The starting design was an antibody Fv directed at a DUF1902 domain-containing protein from Desulfurobacteriaceae. All structures and binding outcomes described here were computed, and none was measured in an assay.

Target sequence: MNRVELYAKDGTLIAGWDVDREVCNEFSSLTNEEIVFEVVNLLIINLKEETGMDFTPNIIISELSRVIVCGREIELEGGNPAH

Starting heavy and light variable domains: VH: QVQLVQSGAEVKKPGSSVKVSCKASGGSLRLYAVSWVRQAPGQGLEWMGWIFIYNGKTNYAQKFQGRVIITADESSNTAYMELNSLKSEDTAVYYCAKGGDYYGSSPFLSLPNAMDIWGQGTMVTVSS VL: DIVLTQTPLSLPVSLGDQASISCRSSQSLLNSKGNNNLHWYLQKPGQSPKLLIYKASNRDSGVPDRFSGSGSGTDFTLKISRVEAEDLGVYFCSQFDPRTTGTFGAGTKLELK

Predicted structure:
Amino acid sequence: MNRVELYAKDGTLIAGWDVDREVCNEFSSLTNEEIVFEVVNLLIINLKEETGMDFTPNIIISELSRVIVCGREIELEGGNPAH
Amino acid sequence: QVQLVQSGAEVKKPGSSVKVSCKASGGSLRLYAVSWVRQAPGQGLEWMGWIFIYNGKTNYAQKFQGRVIITADESSNTAYMELNSLKSEDTAVYYCAKGGDYYGSSPFLSLPNAMDIWGQGTMVTVSS
Amino acid sequence: DIVLTQTPLSLPVSLGDQASISCRSSQSLLNSKGNNNLHWYLQKPGQSPKLLIYKASNRDSGVPDRFSGSGSGTDFTLKISRVEAEDLGVYFCSQFDPRTTGTFGAGTKLELK
């Protein structure tokens, strides 16, 4: 699935968007930490444009329980990706 | 399943102030805006302002500028609205409401600016 | 300030009727990403408002499919294909820009004839 999904600690889907297959292929060479950082930075850019908010990656990541990127599920323990 | 619970009803004299609390349970407000909206008896909804919990940034409706102070305590997951120099026309139910979750389409997100979870309301009566 | 004008202000219906409520904005609500920042709420008697439709046409979770939103730019419509008793109350359109301010329409009361 060519999609990004970000889940809060209570299981709520808080953000999601579609991506191109080429972007998914680029993610396949990245670590879980690199993927999470990349998708969270994309969210931060959008939040800045839409709301004027200046989030940092660590603030967003600290609220997440898991991220699904192109079918790859990444669980976050204490704000760090597992595996 | 965030729930917003507001402080209890208040009876105030003209010229005084009121501070209403809005505490969240079942989830963090940290990434969201909290809006304050009031409704006078038999009237429509009136937006007063909002706060982003994370950094305390606020915007106020021009009608309330200078009289309303919206604050938050991130550690207690609570937002507050204080309205000063109360008049009888400030008699209303005051609601807090959480901004919606973030949704988008490729390549960029488009945030919903809707209020998806509302508190139960706090009746504030201003009378002499 | 953006003004939202709802019509009608009162809409008497019989159960099973189709209902249509208009919201007109003094400025375009279509943003640069192609989204219309117009939302619909229902307030049932004695209750807090509840979100029905966000971004002009998207039903919130748990909202029956008899509710539909449409429109773009300045003209928006909420339709109820078959009014049920639980749909009675006051409908508000709203717009909010997190960088500036928000407004509500005056409301449309959906009530039995």

Residues are numbered sequentially along each chain, without an antibody numbering scheme. In CDR-H1, heavy Ser28, Arg30 and Leu31 gathered around the target's helical Glu63, while heavy Phe52 and Tyr54 in CDR-H2 rested on a target loop at Met53. CDR-H3 ran along the target strand from Ile14 to Trp17 and reached a helix at Asn46 and Leu47. Light Lys33, Pro98 and Arg99 met the end of that helix, around Glu49 to Thr51. Each variant was compared with the parent sequence, meaning the best design up to that point.

The first variant changed heavy Leu111 to Phe, at a CDR-H3 position that lay against the target's Leu47. Predicted affinity was about level with the parent sequence. The ring settled on Thr51 instead, heavy Tyr103 gained a hydrogen bond to the target's Arg3, and heavy Tyr54 left Met53. These exchanges may have cancelled out.

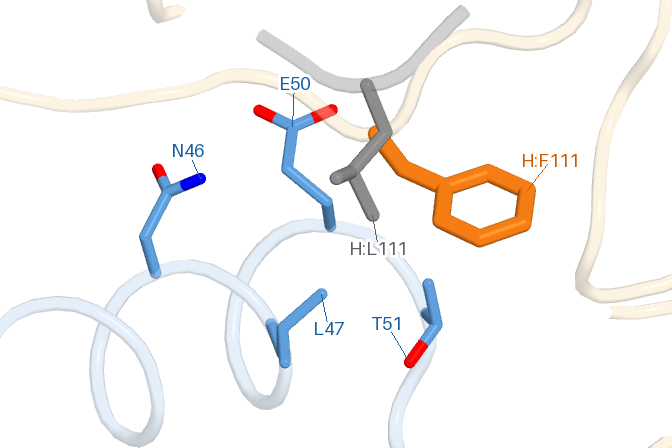
Heavy Leu111 to Phe, with the old side chain in gray, the new one in orange, and target Asn46, Leu47, Glu50 and Thr51 in blue. These views use one predicted model apiece and draw its polar contacts as dashes; the text counts only contacts that most of the models share.

Heavy Gly26 to Met added a side chain where CDR-H1 only grazed the target's Asp10. This variant was modelled as binding much like the parent sequence. The methionine found no lasting partner, probably because it sat outside the main interface.

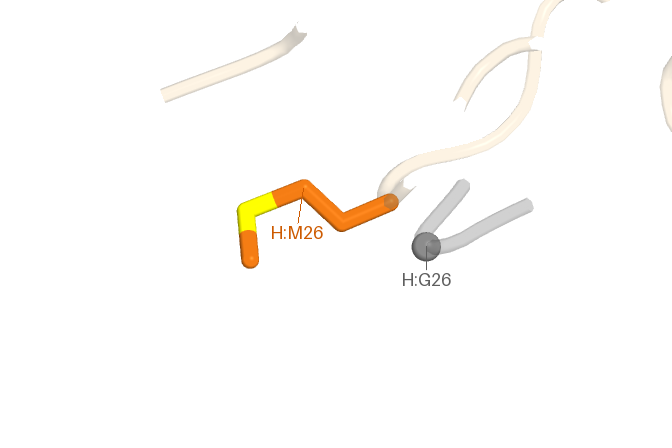
Heavy Gly26 to Met, with no target residue near enough to be drawn.

Heavy Arg30 to Tyr replaced a residue that lay along the target's Ile59 and formed a salt bridge with Glu63. The replacement was expected to weaken the complex, and no reliable binding arrangement emerged. Arginine offers a flexible hydrocarbon stem and a positive tip, and a neutral ring probably could not serve both neighbors.

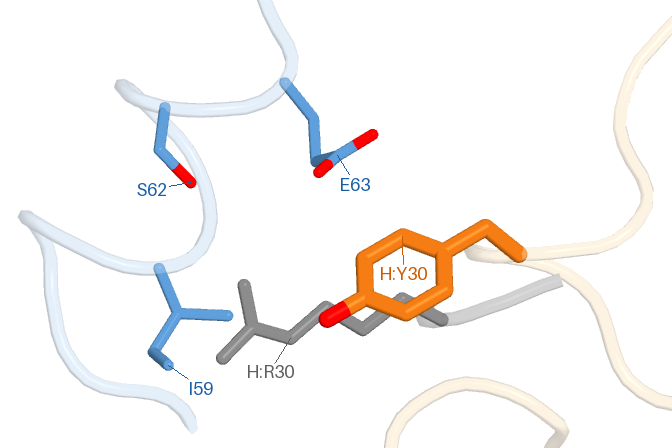
Heavy Arg30 to Tyr beside target Ile59, Ser62 and Glu63.

Heavy Arg30 to Pro was then paired with heavy Ser105 to Thr, which altered a CDR-H3 residue with no persistent target contact. Incorporating both reduced predicted affinity and left the antibody's placement uncertain. Proline cannot make the Glu63 salt bridge and restricts the backbone, so it was the likelier cause, though neither replacement was tested alone.

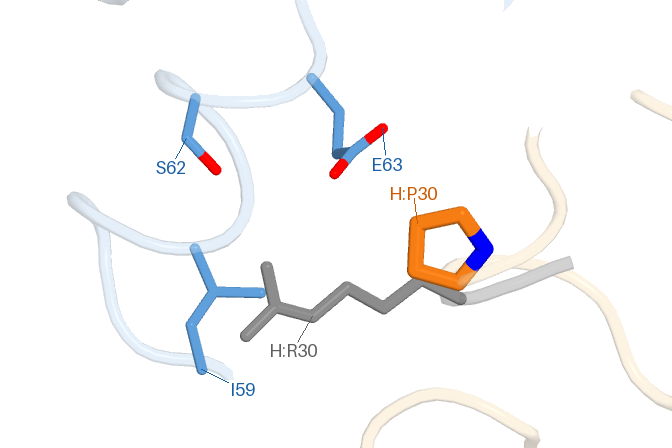
Heavy Arg30 to Pro near target Ile59, Ser62 and Glu63.

Light Pro98 to His changed a CDR-L3 residue resting on the target's Thr51. It seemed to matter little for computed binding. Histidine kept that contact and added a hydrogen bond to the backbone of Glu50. However, light Lys33 lost its salt bridge with Glu49, and heavy Leu109 and Leu111 came away from Trp17 and Leu47, which may have offset the new bond.

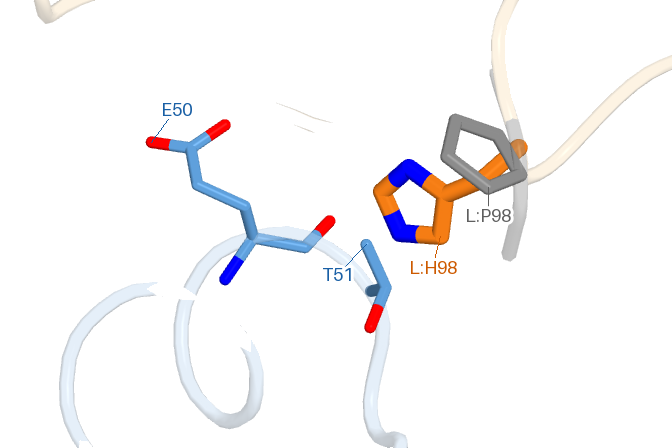
Light Pro98 to His next to target Glu50 and Thr51.

The next variant combined heavy Tyr102 to Leu, heavy Leu109 to Gln and light Arg99 to Val. The tyrosine had brushed the target strand from Ile14 to Gly16, the leucine had covered Trp17 and bonded to Asn46 through its backbone, and the arginine had touched Thr51 and bonded to the Glu49 backbone. Predicted affinity fell, and the complex could not be modelled with confidence. Placing a polar amide against Trp17 and removing the arginine's hydrogen bond were both plausible costs.

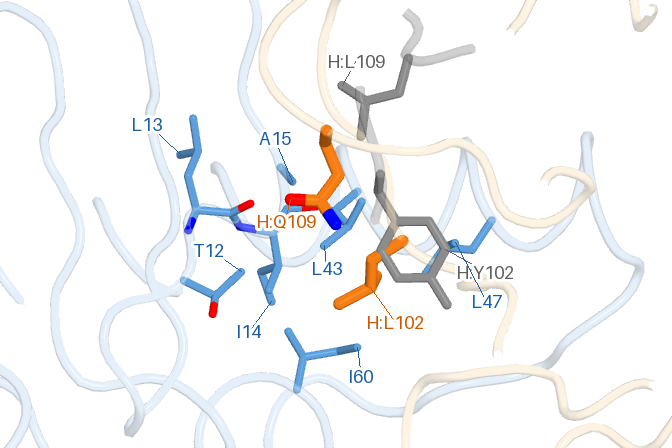
Heavy Leu109 to Gln and Tyr102 to Leu, overlaid on the parent's pose, with target residues including Ile14, Ala15, Leu43 and Leu47.

Heavy Leu31 to Lys altered a side chain nestled among the target's Phe55, Ile60 and Glu63. The variant was predicted to be a weaker binder than the parent sequence and had no well-defined pose. Although Glu63 offered an opposite charge, the surroundings were mostly hydrophobic, and burying lysine's charged tip there was probably costly.

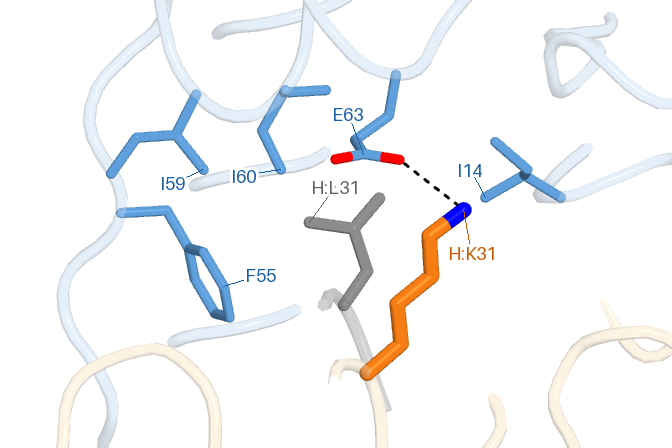
Heavy Leu31 to Lys among target Ile14, Phe55, Ile59, Ile60 and Glu63.

Heavy Leu31 to Thr came with heavy Phe52 to Val and light Pro98 to Leu, at positions that had touched the target's Phe55 patch, Met53 and Thr51, respectively. Together they were expected to weaken the complex, and no trustworthy arrangement was found. Both heavy-chain replacements shortened nonpolar side chains and may have left gaps, but their separate effects were unknown.

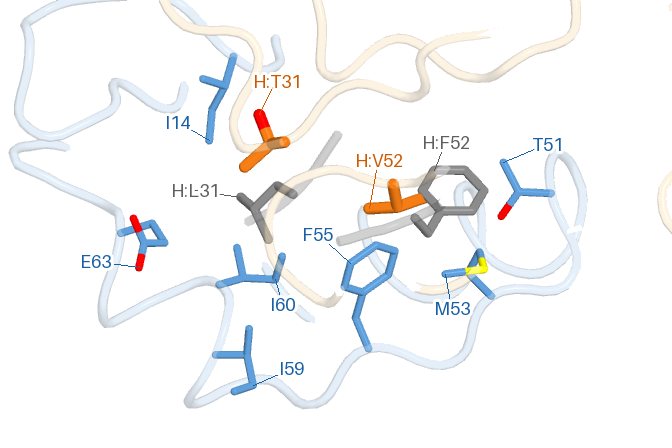
Heavy Leu31 to Thr and Phe52 to Val near target residues including Met53, Phe55, Ile60 and Glu63.

Another variant joined heavy Arg30 to Lys, heavy Asn55 to Arg and light Arg99 to Tyr. The heavy arginine had paired with the target's Glu63 and the light one had bonded to the Glu49 backbone, while the asparagine had no stable contact. The combination lowered predicted affinity and left the binding mode unresolved. Keeping a positive charge at heavy position 30 was not enough in this company, although lysine itself may not have been responsible.

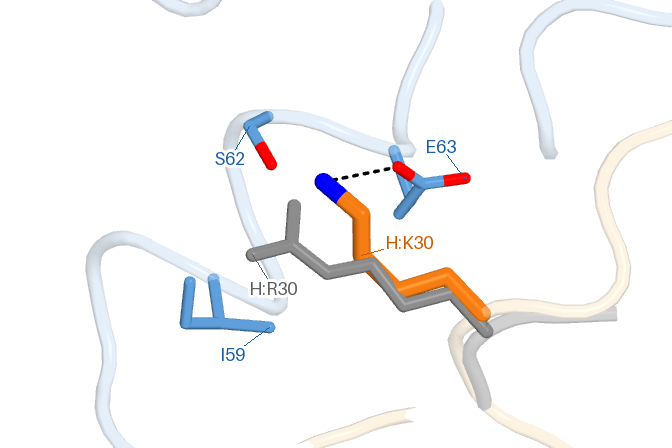
Heavy Arg30 to Lys facing target Ile59, Ser62 and Glu63.

Heavy Tyr102 to Thr and heavy Gly104 to Glu both lay along the target strand, which the tyrosine skimmed and the glycine joined through a backbone hydrogen bond with Gly16. The pair appeared to make little difference to modelled binding. The new residues only grazed Ile14 and Gly16, the backbone bond disappeared, and heavy Asp101 left Ile14. The contacts did not explain why these losses were tolerated.

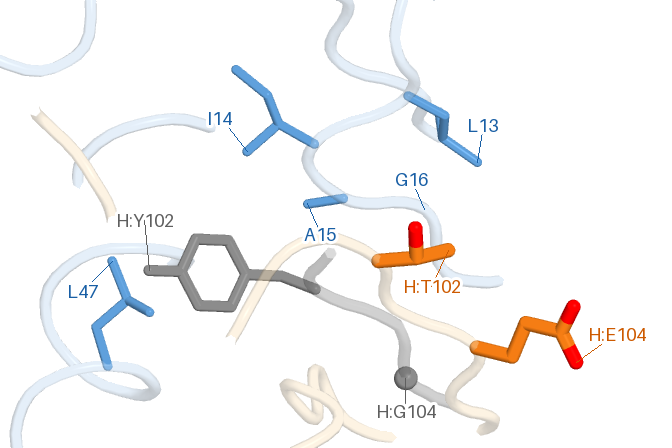
Heavy Tyr102 to Thr and Gly104 to Glu along target Leu13 to Gly16, with Leu47 nearby.

Heavy Phe52 to Tyr, at the contact with the target's Met53, was tried with light Pro98 to His, at the contact with Thr51. Predicted affinity stayed about the same. Tyrosine reached both Met53 and Thr51, and histidine bonded to the backbones of Glu50 and Thr51. Meanwhile heavy Asp101 lost Ile14 and light Arg99 lost Thr51, so the additions may simply have balanced the losses.

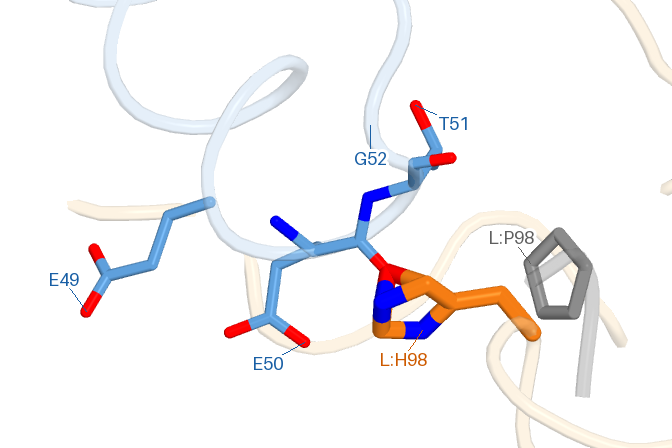
Light Pro98 to His beside target Glu49, Glu50, Thr51 and Gly52.

Heavy Asp101 to Pro and light Pro98 to Phe replaced residues lying against the target's Ile14 and Thr51, respectively. This variant was predicted to be a stronger binder and became the parent sequence. Phenylalanine stayed on Thr51, while proline had no consistent contact. Heavy Phe52 gained Phe55, and heavy Lys57 reached Met53 as heavy Tyr54 left it. Proline may have stiffened CDR-H3 and removed a charge from a nonpolar area, or the ring may have covered Thr51 better. Neither was isolated.

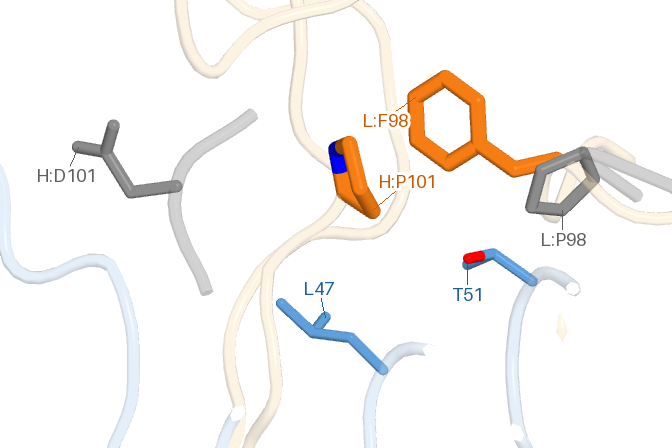
Heavy Asp101 to Pro and light Pro98 to Phe with target Leu47 and Thr51, the earlier binder overlaid on the variant's pose.

Heavy Arg30 to Tyr was tried again in this background, where the arginine still met the target's Ile59 and Glu63. It was again expected to weaken the complex and gave no dependable pose. The repeat suggested that the changes elsewhere had not relieved the need for the salt bridge.

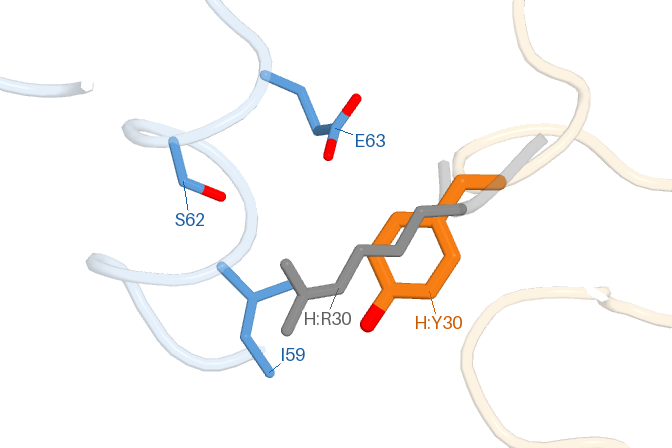
Heavy Arg30 to Tyr in the updated parent sequence, near target Ile59, Ser62 and Glu63.

Heavy Asn55 to Asp changed a CDR-H2 residue that by now lightly touched the target's Met53. Incorporating it raised predicted affinity, and it was carried forward. The aspartate made no steady contact itself, but heavy Pro101 gained one with Phe55. The effect was perhaps indirect, through loop shape, since the contacts gave no clear reason for it.

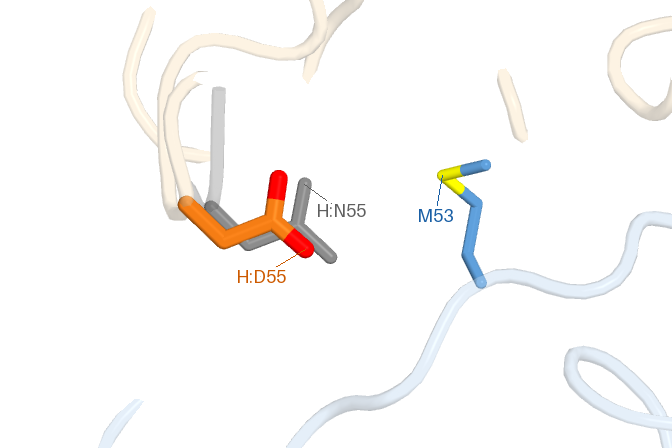
Heavy Asn55 to Asp near target Met53.

Heavy Pro107 to Gly altered a CDR-H3 residue with no sustained target contact. It seemed to hurt computed binding. The pose shifted, and the glycine only skimmed the target's Trp17 and Asp18. Heavy Pro101 lost Thr51 and Phe55, and heavy Tyr32 lost a hydrogen bond to Asp10, although heavy Phe52 and Leu111 gained Thr51. Proline had probably helped hold the loop in shape, which flexible glycine would do poorly.

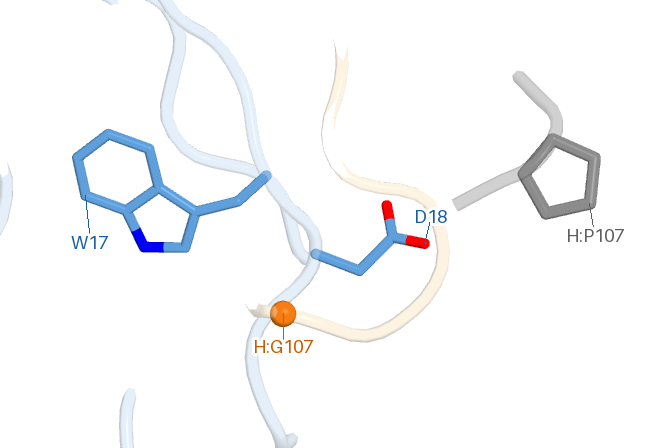
Heavy Pro107 to Gly by target Trp17 and Asp18, the earlier binder overlaid on the variant's pose.

Heavy Tyr103 to Asp replaced a residue that had become central in the parent sequence. Its backbone paired with the target's Ile14 and Gly16, and it lay against Trp17, Leu43, Asn46 and Glu50, also hydrogen bonding to Asn46. Predicted affinity dropped. In a shifted pose, aspartate formed a salt bridge with the target's Arg3, while heavy Tyr102 took up the backbone bond to Ile14. The new charge pair apparently could not repay the loss of a ring bridging strand and helix.

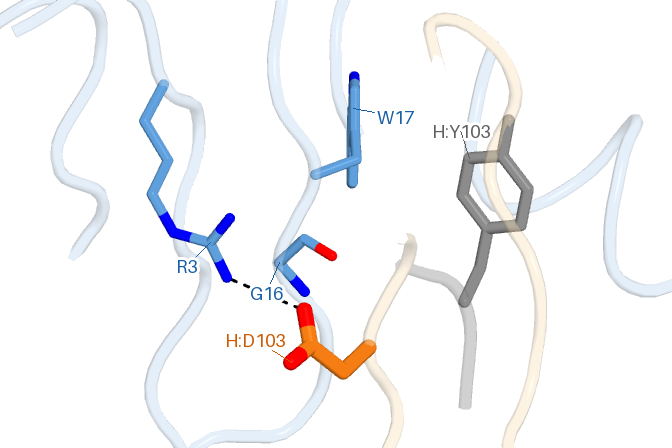
Heavy Tyr103 to Asp with target Arg3, Gly16 and Trp17, the earlier binder overlaid on the variant's pose.

Heavy Tyr32 to Phe, Leu111 to Ile and Pro112 to Thr were introduced together. The tyrosine had hydrogen bonded to the target's Asp10, the leucine had lain along Leu13 to Ala15, and the proline had no regular partner. The variant was modelled as a stronger binder and became the parent sequence. The pose moved, placing phenylalanine on Ile14 and isoleucine against Asn46, Leu47 and Glu50, while threonine stayed clear. Heavy Leu31 also gained Ile14, whereas heavy Tyr103 lost its backbone bond there. Better nonpolar packing may have outweighed the lost hydrogen bonds, but no single replacement could be credited.

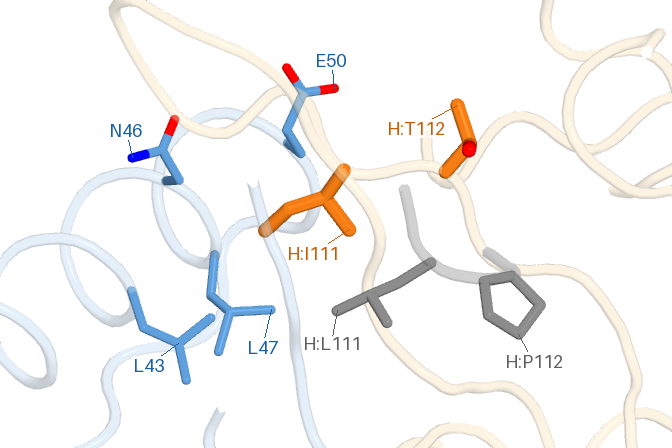
Heavy Leu111 to Ile and Pro112 to Thr near target Leu43, Asn46, Leu47 and Glu50, the earlier binder overlaid on the variant's pose.

That variant was the best overall, carrying heavy Tyr32 to Phe, Asn55 to Asp, Asp101 to Pro, Leu111 to Ile and Pro112 to Thr, plus light Pro98 to Phe. It was predicted to bind far better than the starting design, with moderate confidence in the modelled interface.

Final sequence: VH: QVQLVQSGAEVKKPGSSVKVSCKASGGSLRLFAVSWVRQAPGQGLEWMGWIFIYDGKTNYAQKFQGRVIITADESSNTAYMELNSLKSEDTAVYYCAKGGPYYGSSPFLSITNAMDIWGQGTMVTVSS VL: DIVLTQTPLSLPVSLGDQASISCRSSQSLLNSKGNNNLHWYLQKPGQSPKLLIYKASNRDSGVPDRFSGSGSGTDFTLKISRVEAEDLGVYFCSQFDFRTTGTFGAGTKLELK

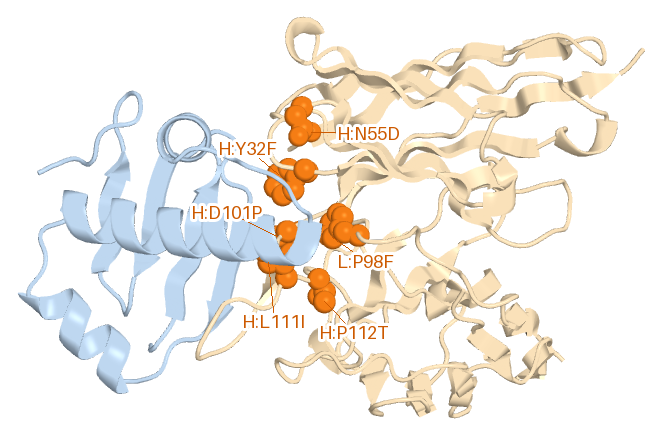
The final complex, with the target in pale blue, the antibody in pale orange and the changed side chains as orange spheres.

For this target, the predictions favored arginine at heavy position 30 to pair with Glu63, and leucine at heavy 31 among Ile14, Phe55 and Ile60. The final model placed aromatic heavy Phe32 on Ile14, heavy Phe52 and Tyr54 on Met53, and light Phe98 on Thr51, with aspartate preferred to asparagine at heavy 55. CDR-H3 paired with the target strand through the backbones of heavy Tyr102, Gly104 and Ser106. Aliphatic heavy Leu109 and Ile111 covered Trp17, Leu43 and Leu47, and positive light Lys33 met Glu49 and Glu50. The predictions argued against tyrosine at heavy 30, a positive charge at heavy 31, trading the ring of heavy Tyr103 for an acid, and loosening heavy Pro107 to glycine. An added hydrogen bond or salt bridge brought no predicted gain when packing was lost along with it.